Reshaping a minibinder against a viral CRAL-TRIO domain protein

The surface this binder covers is mostly helical, a patch of oily and aromatic side chains with a few polar and positively charged ones among them. It belongs to a CRAL-TRIO domain-containing protein from a viral metagenome.

Target sequence: MKYSCPFCALDPLSHSLMEITESNNTLYYYTCPSKAKLYFDVKSILNHYDGVLSEIPENKQWVWVFDSTDFNMKHFLQISVGIELAKLISSKFSGNLQKIIIINPNMYILYVYRLVKPFLNKKLRSIIEMNYECKNIKDVKCSLSK

The binder has 94 residues and meets the patch with helices 1, 2 and 4.

Starting sequence: SQEEKDDAEFLKLVKEAKAKVSDETLEKFIDFFNENIAKNKNKEDAIAFAIFDKEFPEFVKANGLEVLSKAKRELVFRLLRLMLKILLKLQRAQ

Co-folded model of the target and the binder:
């Protein structure tokens, strides 16, 4: 049975984590914190990520596209979201995580990365890409077909 | 290093502020912070800090935030001032 987040079932902008495509046995997930109405709610965010990512078969890879558009001081104060996500991904979902692509980086997300970095395992730190060229999901998809 | 000490202090202050000050009240202070840094980020650091130090108590008074205890106002001040320090350093590194 496919996981359905109870908050996103009522309002798809609740947590903003979504699967956007699959290509060559790799699943692509997208999140944009500034579009997430419940970004302040650590527990519901973690439940959503855990539920969705637990459905990824062990024989498939996944890519996490993190869109920093309009990430600002309001999200920055919710640093526990970043820390707890780093812990969750490091502990449970890093084995088949191929790449983390941060698009539209800004100074707030750069500092979040610095604060979160101690909670990322060694593999995750090696696969993070700050991408200044791609502006949206379409750009990321186009870059992957090359 | 001083960077590691500042980062540890920042995380401590965030945790304390969120435990002691409502999210609604913190949002007002964050709105003030965003406006302050947007106006002053291109100024010399000493000037930006001086403006922040002056405008913070003015903001508190103008918005009726003196209902918060002195300790809570000082906690938020320390948090926001440290955030200003860190963000100005990051801006210069770019």
């Amino acid at each position: 049975m496919k996981y359905s987040c109870p908050f996103c079932a009522l309002d798809p902008l609740s947590h903003s984590l979504m699967e956007i495509t699959e290509s060559n046995n790799t699943l692509y997930y997208y999140t944009c914190p500034s579009k997430a109405k419940l970004y302040f709610d650590v527990k519901s965010i973690l439940n959503h990520y855990d539920g969705v990512l637990s459905e990824i078969p062990e024989n498939k890879q996944w890519v996490w596209v993190f869109d920093s558009t309009d990430f600002n001081m309001k999200h920055f104060l919710q640093i526990s979201v970043g820390i707890e996500l780093a812990k969750l991904i490091s502990s449970k979902f890093s084995g088949n995580l191929q790449k983390i692509i941060i698009i539209n980086p800004n100074m707030y997300i750069l500092y979040v990365y610095r604060l979160v970095k101690p909670f990322l395992n060694k593999k995750l730190r090696s696969i993070i890409e700050m991408n200044y060229e791609c502006k949206n999901i379409k750009d990321v998809k186009c870059s992957l077909s090359k | 290093s001083q960077e590691e000490k500042d980062d540890a202090e920042f995380l401590k202050l965030v945790k304390e502020a969120k435990a002691k000050v409502s999210d609604e009240t913190l949002e007002k202070f964050i709105d003030f912070f965003n406006e302050n840094i947007a106006k002053n980020k291109n100024k010399e650091d000493a000037i930006a800090f001086a403006i922040f130090d002056k405008e913070f108590p003015e903001f508190v008074k103008a918005n009726g935030l003196e209902v918060l205890s002195k300790a809570k106002r000082e906690l938020v001040f320390r948090l926001l001032r440290l955030m200003l320090k860190i963000l100005l350093k990051l801006q210069r590194a770019q």

Nothing here is measured in a lab: the structures and the effect of every change are computer predictions. All substitutions are in the binder, and each design is built from and compared with the best design so far.

Q: What does V14A+L90V do to the starting design?

A: It performs about the same in silico and is not kept. On helix 1, Ala14 nearly loses touch with the target's Leu77. On helix 4, Val90 trades the target's Tyr111 for Met107 and Leu110. New contacts elsewhere may offset the losses.

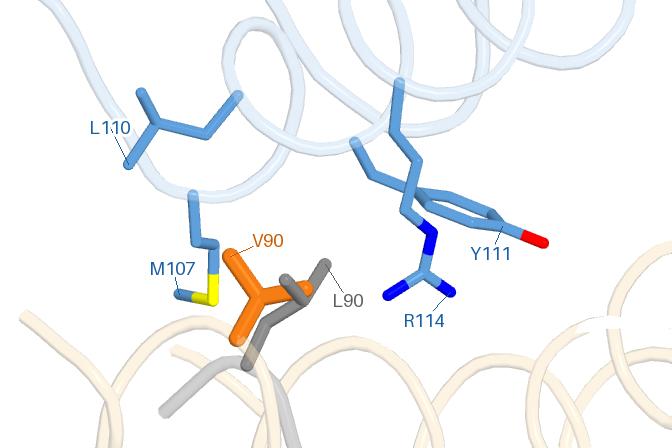
L90V is shown near Met107, Leu110 and Tyr111, with the old side chain gray, the new one orange and target residues blue. Each close-up shows one of several predicted models, with close polar atoms joined by dashes; the text counts only contacts that most of the models share.

Q: How does L11V+V14L fare on helix 1?

A: This pair underperforms in silico and is dropped. Leu11 rests against the target's Ile79 and Leu115, whereas valine only grazes Leu115. Leu14 keeps the contact with target Leu77, so lost reach at position 11 is a plausible cause, though neither change is tested alone.

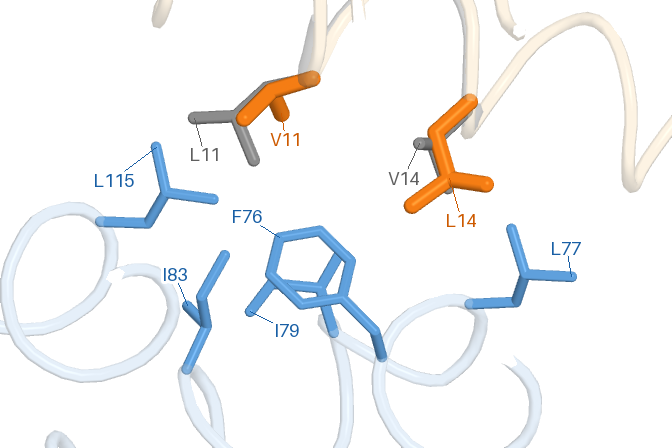
L11V+V14L is shown with target residues Leu77, Ile79 and Leu115.

Q: What happens with F10K+N34S?

A: The pair is predicted to destabilize the complex severely and is discarded. No reliable pose emerges. Phe10 normally sits among the target's Phe76, Tyr111 and Leu115, where burying a charge would probably be costly. Asn34, on helix 2, starts with only faint contacts, but its replacement may contribute.

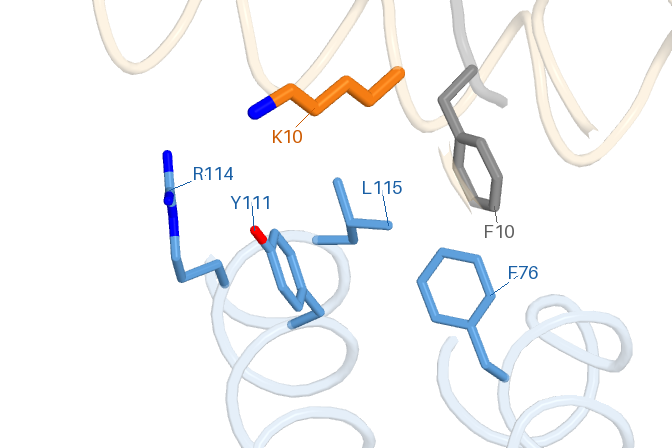
F10K is shown with target residues Phe76, Tyr111 and Leu115.

Q: What about D23R+L90M?

A: It outperforms the start in silico, and both substitutions carry forward. Asp23 on helix 2 has no steady partner, while arginine reaches the target's Phe40. Met90 holds on to target Tyr111 and adds Met107 and Leu110. Both longer side chains cover more surface, so either could explain the gain.

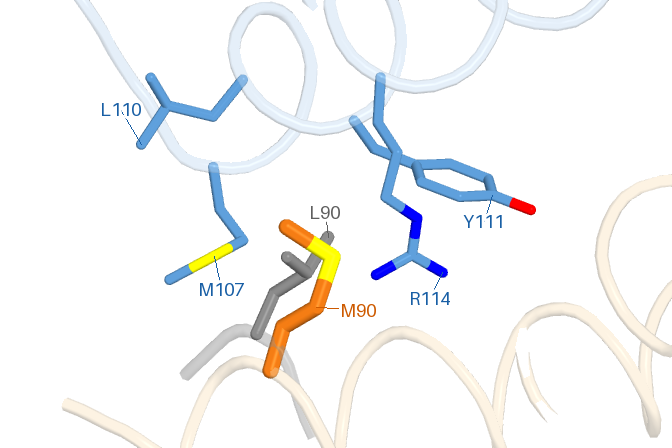
L90M is shown with target residues Met107, Leu110 and Tyr111.

Q: How does D7H+V14F compare?

A: It underperforms by a wide margin in silico and is left behind. Asp7 on helix 1 makes a hydrogen bond to the target's Tyr111 and a salt bridge to Arg114. Histidine lacks that negative charge, and Phe14 might crowd target Leu77. Without a trustworthy pose, both explanations are tentative.

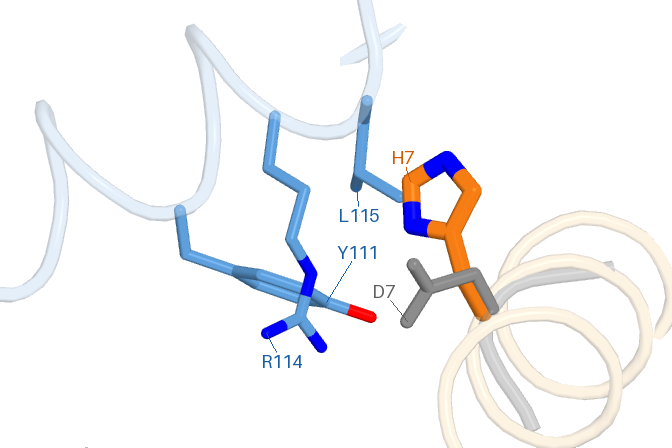
D7H, laid onto the earlier design's pose, is shown with target residues Tyr111, Arg114 and Leu115.

Q: What does I86F do on helix 4?

A: Predicted stability is about level, so Ile86 stays. The ring keeps the contact with target Tyr111 and adds Phe76, but the binder's Asp7 and Phe10 stop packing against Tyr111. The extra bulk seems mainly to redistribute contacts.

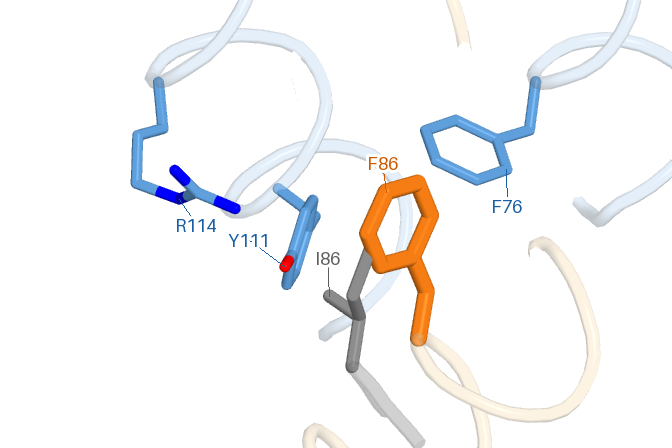
I86F is shown with target residues Phe76, Tyr111 and Arg114.

Q: And E3I, near the start of helix 1?

A: The design ties in silico and is not adopted. Glu3 forms a salt bridge with the target's Arg114, which isoleucine hardly reaches. That bridge appears dispensable, perhaps because the binder's Asp7 pairs with the same arginine.

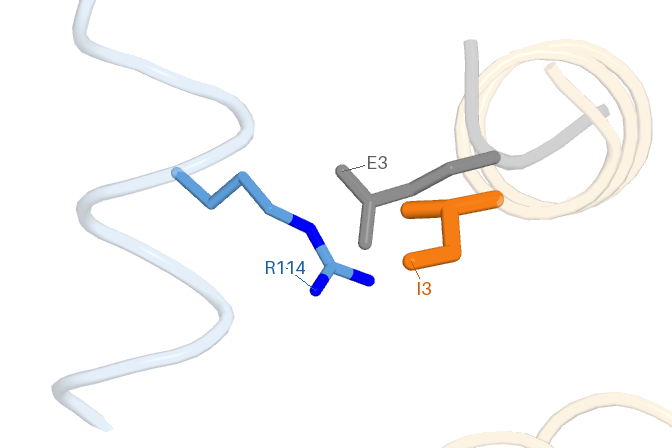
E3I is shown with target residue Arg114.

Q: What is the effect of F10M?

A: It is predicted to stabilize the complex greatly and joins the best design so far. Methionine keeps the target's Phe76 and Tyr111 while giving up Leu115. Elsewhere, the binder's Lys18 gains a hydrogen bond to the backbone of target Leu77, and its Leu79 and Leu80 settle against target Met73. A flexible hydrophobic chain may let the helices seat better than a rigid ring does.

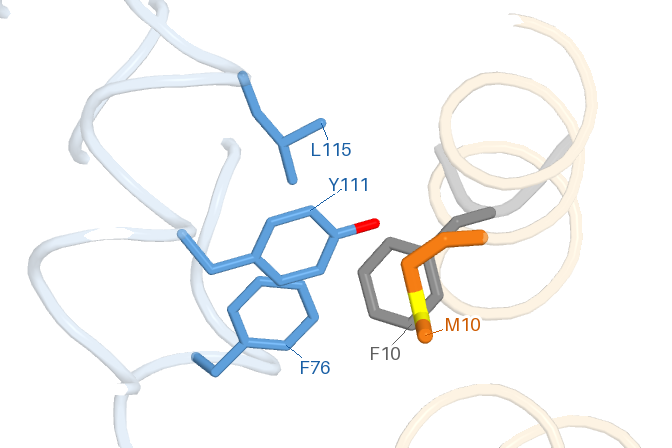
F10M is shown with target residues Phe76, Tyr111 and Leu115.

Q: Where does R23I+M90F land?

A: It underperforms in silico, so Arg23 and Met90 remain. Ile23 meets the target's Lys74 instead of Phe40, and Phe90 keeps Leu110 but loses Met107 and Tyr111. The binder also shifts, breaking the hydrogen bond from its Asp7 to Tyr111. Either substitution could be responsible.

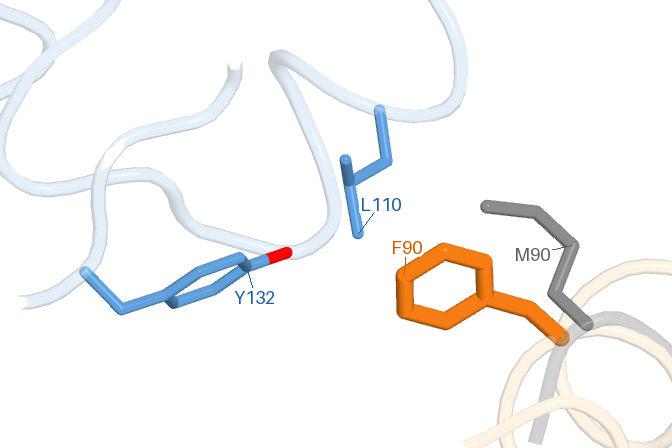
M90F is shown with target residues Leu110 and Tyr132, with the old binder laid onto the new pose.

Q: What does E3L change?

A: Very little in silico, and Glu3 is retained. Leucine lies against the target's Arg114 but cannot form a salt bridge, again suggesting that this charge is optional.

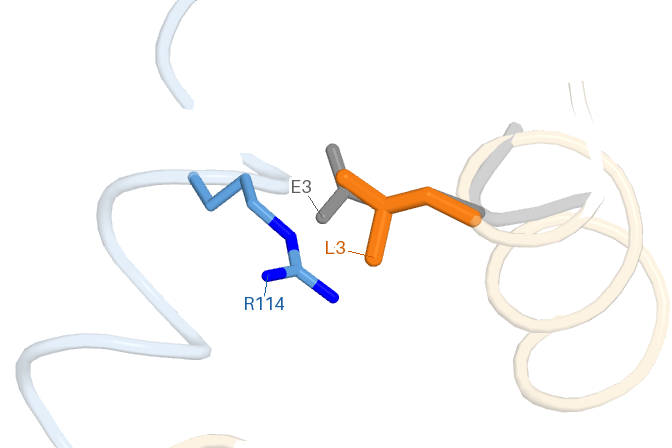
E3L is shown with target residue Arg114.

Q: How does D6K, a charge reversal on helix 1, perform?

A: Its predicted effect is neutral, and it is set aside. Aspartate and lysine both merely brush the target's Tyr111, so the position probably lies too far out for its charge to matter much.

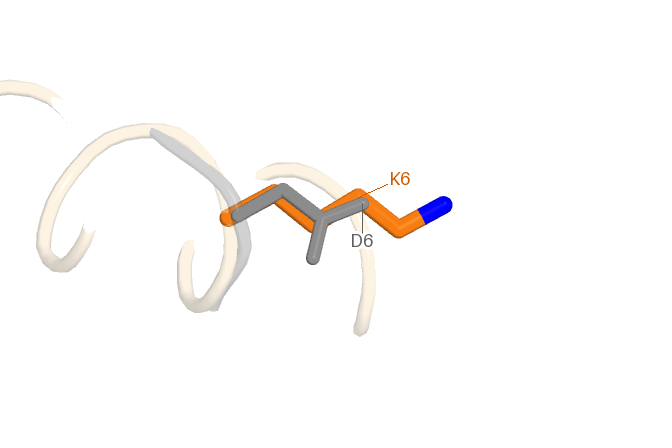
D6K is shown with no target residue close enough to draw.

Q: What comes of L80V on helix 4?

A: The design roughly matches the best so far in silico, and Leu80 stays. The shorter valine nearly loses contact with the target's Met73, which suggests that this contact adds little.

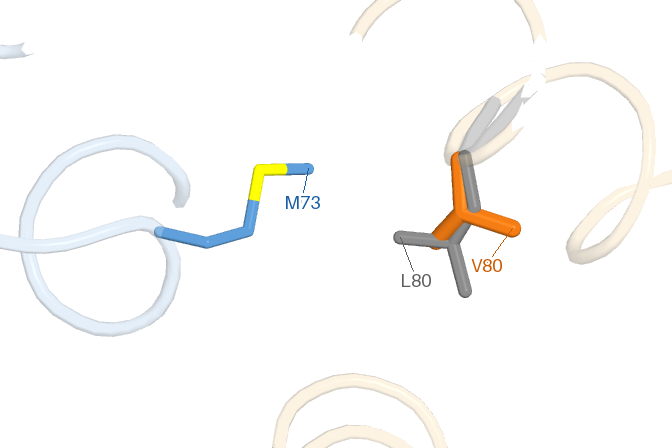
L80V is shown with target residue Met73.

Q: What does I30A do on helix 2?

A: It is predicted to stabilize the complex and is kept. Alanine still touches the target's Met73 and Lys74 but lets go of Leu77. Meanwhile, the binder's Asn34 gains hydrogen bonds to target Asn72 and the backbone of Met73. A smaller side chain may let the helix approach closely enough to form them.

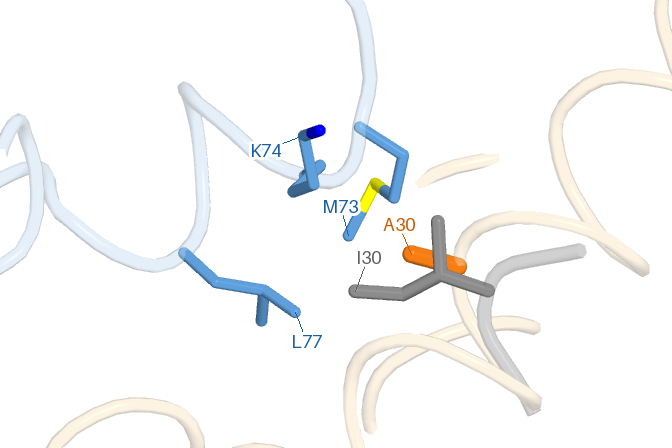
I30A is shown with target residues Met73, Lys74 and Leu77.

Q: What about A30G+L80V?

A: The pair makes no clear difference in silico and is not carried forward. Gly30 gives up the target's Lys74, and both new residues only skim Met73. Leaving room at position 30 seems to matter more than the contacts made there.

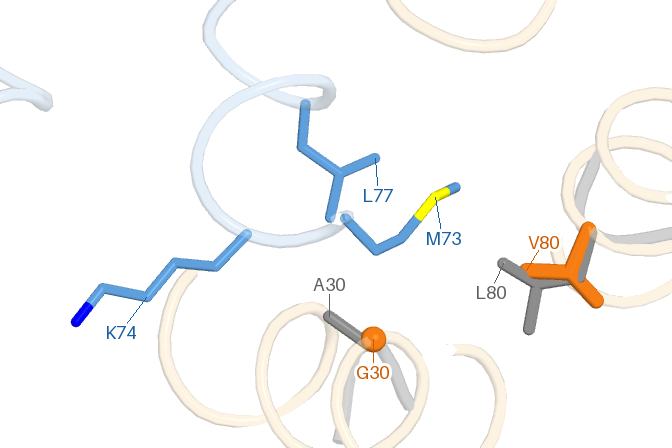
A30G+L80V is shown with target residues Met73, Lys74 and Leu77.

Q: How does E3K+D7V fare?

A: It is predicted to destabilize the complex sharply and is rejected. Both salt bridges to the target's Arg114 vanish, as does the hydrogen bond to Tyr111. The pose moves, and the binder also loses contacts with target Lys74, Leu77 and Gln78. Earlier tolerance at position 3 points toward the loss of Asp7, although Lys3 could also be repelled by Arg114.

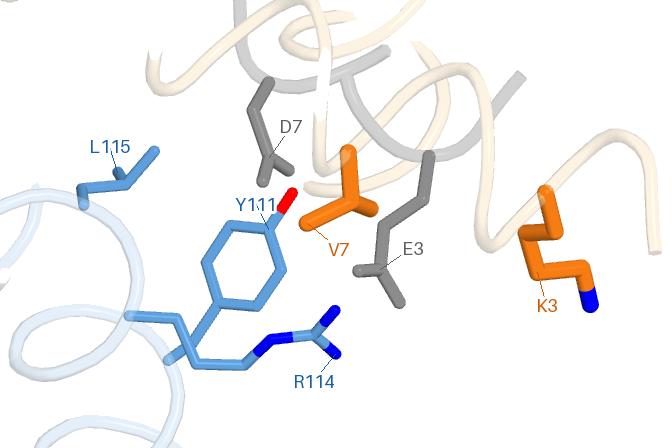
E3K+D7V is shown with target residues Tyr111, Arg114 and Leu115.

Q: What does Q94M do at the binder's tail?

A: The computed result is essentially unchanged, and Gln94 stays. Glutamine glances off the target's Leu110, while methionine rests on Met107. A contact from a presumably mobile chain end may be worth little.

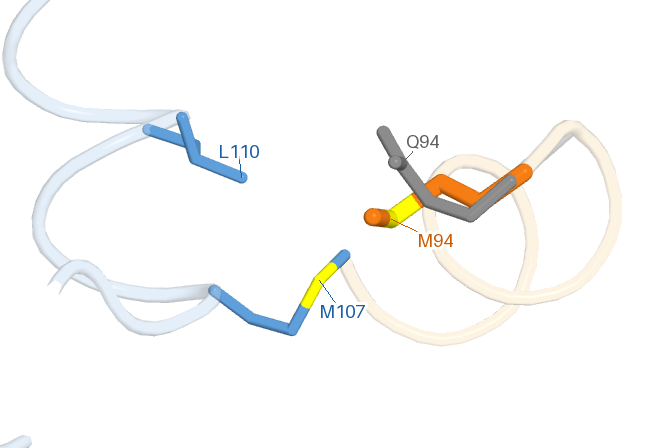
Q94M is shown with target residues Met107 and Leu110.

The best design overall carries F10M+D23R+I30A+L90M. It far outperforms the start in silico, and its interface is predicted with confidence.

Final sequence: SQEEKDDAEMLKLVKEAKAKVSRETLEKFADFFNENIAKNKNKEDAIAFAIFDKEFPEFVKANGLEVLSKAKRELVFRLLRLMLKILLKMQRAQ

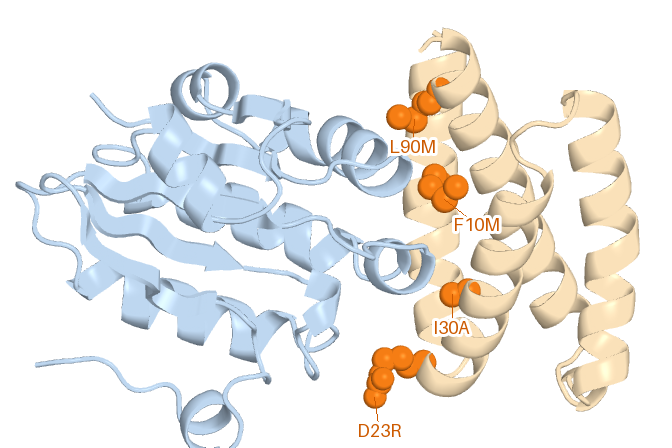
The whole final complex is shown with the target pale blue, the binder pale orange and the side chains that differ from the start as orange spheres.

So what does this target want from a binder? The predictions favor well-fitted hydrophobic side chains across its Met73, Phe76, Met107 and Tyr111. Methionine at binder position 10 has the clearest support. Met90 and Arg23 are favored as a pair, and position 11 seems to benefit from leucine's reach. The binder's Phe33, Met83 and Leu87 also line the modelled interface, but their preferences are untested.

Around that core, the predictions favor aspartate at position 7, facing the target's Tyr111 and Arg114, and a small residue at position 30, with Asn34 nearby to make hydrogen bonds. Binder positions 3, 6, 80, 86 and 94 tolerate the single substitutions tried. The changes to avoid, each inferred from a paired substitution, are a positive charge at position 10, a shorter side chain at 11, a bulky ring at 14 or 90, and loss of the acid at 7.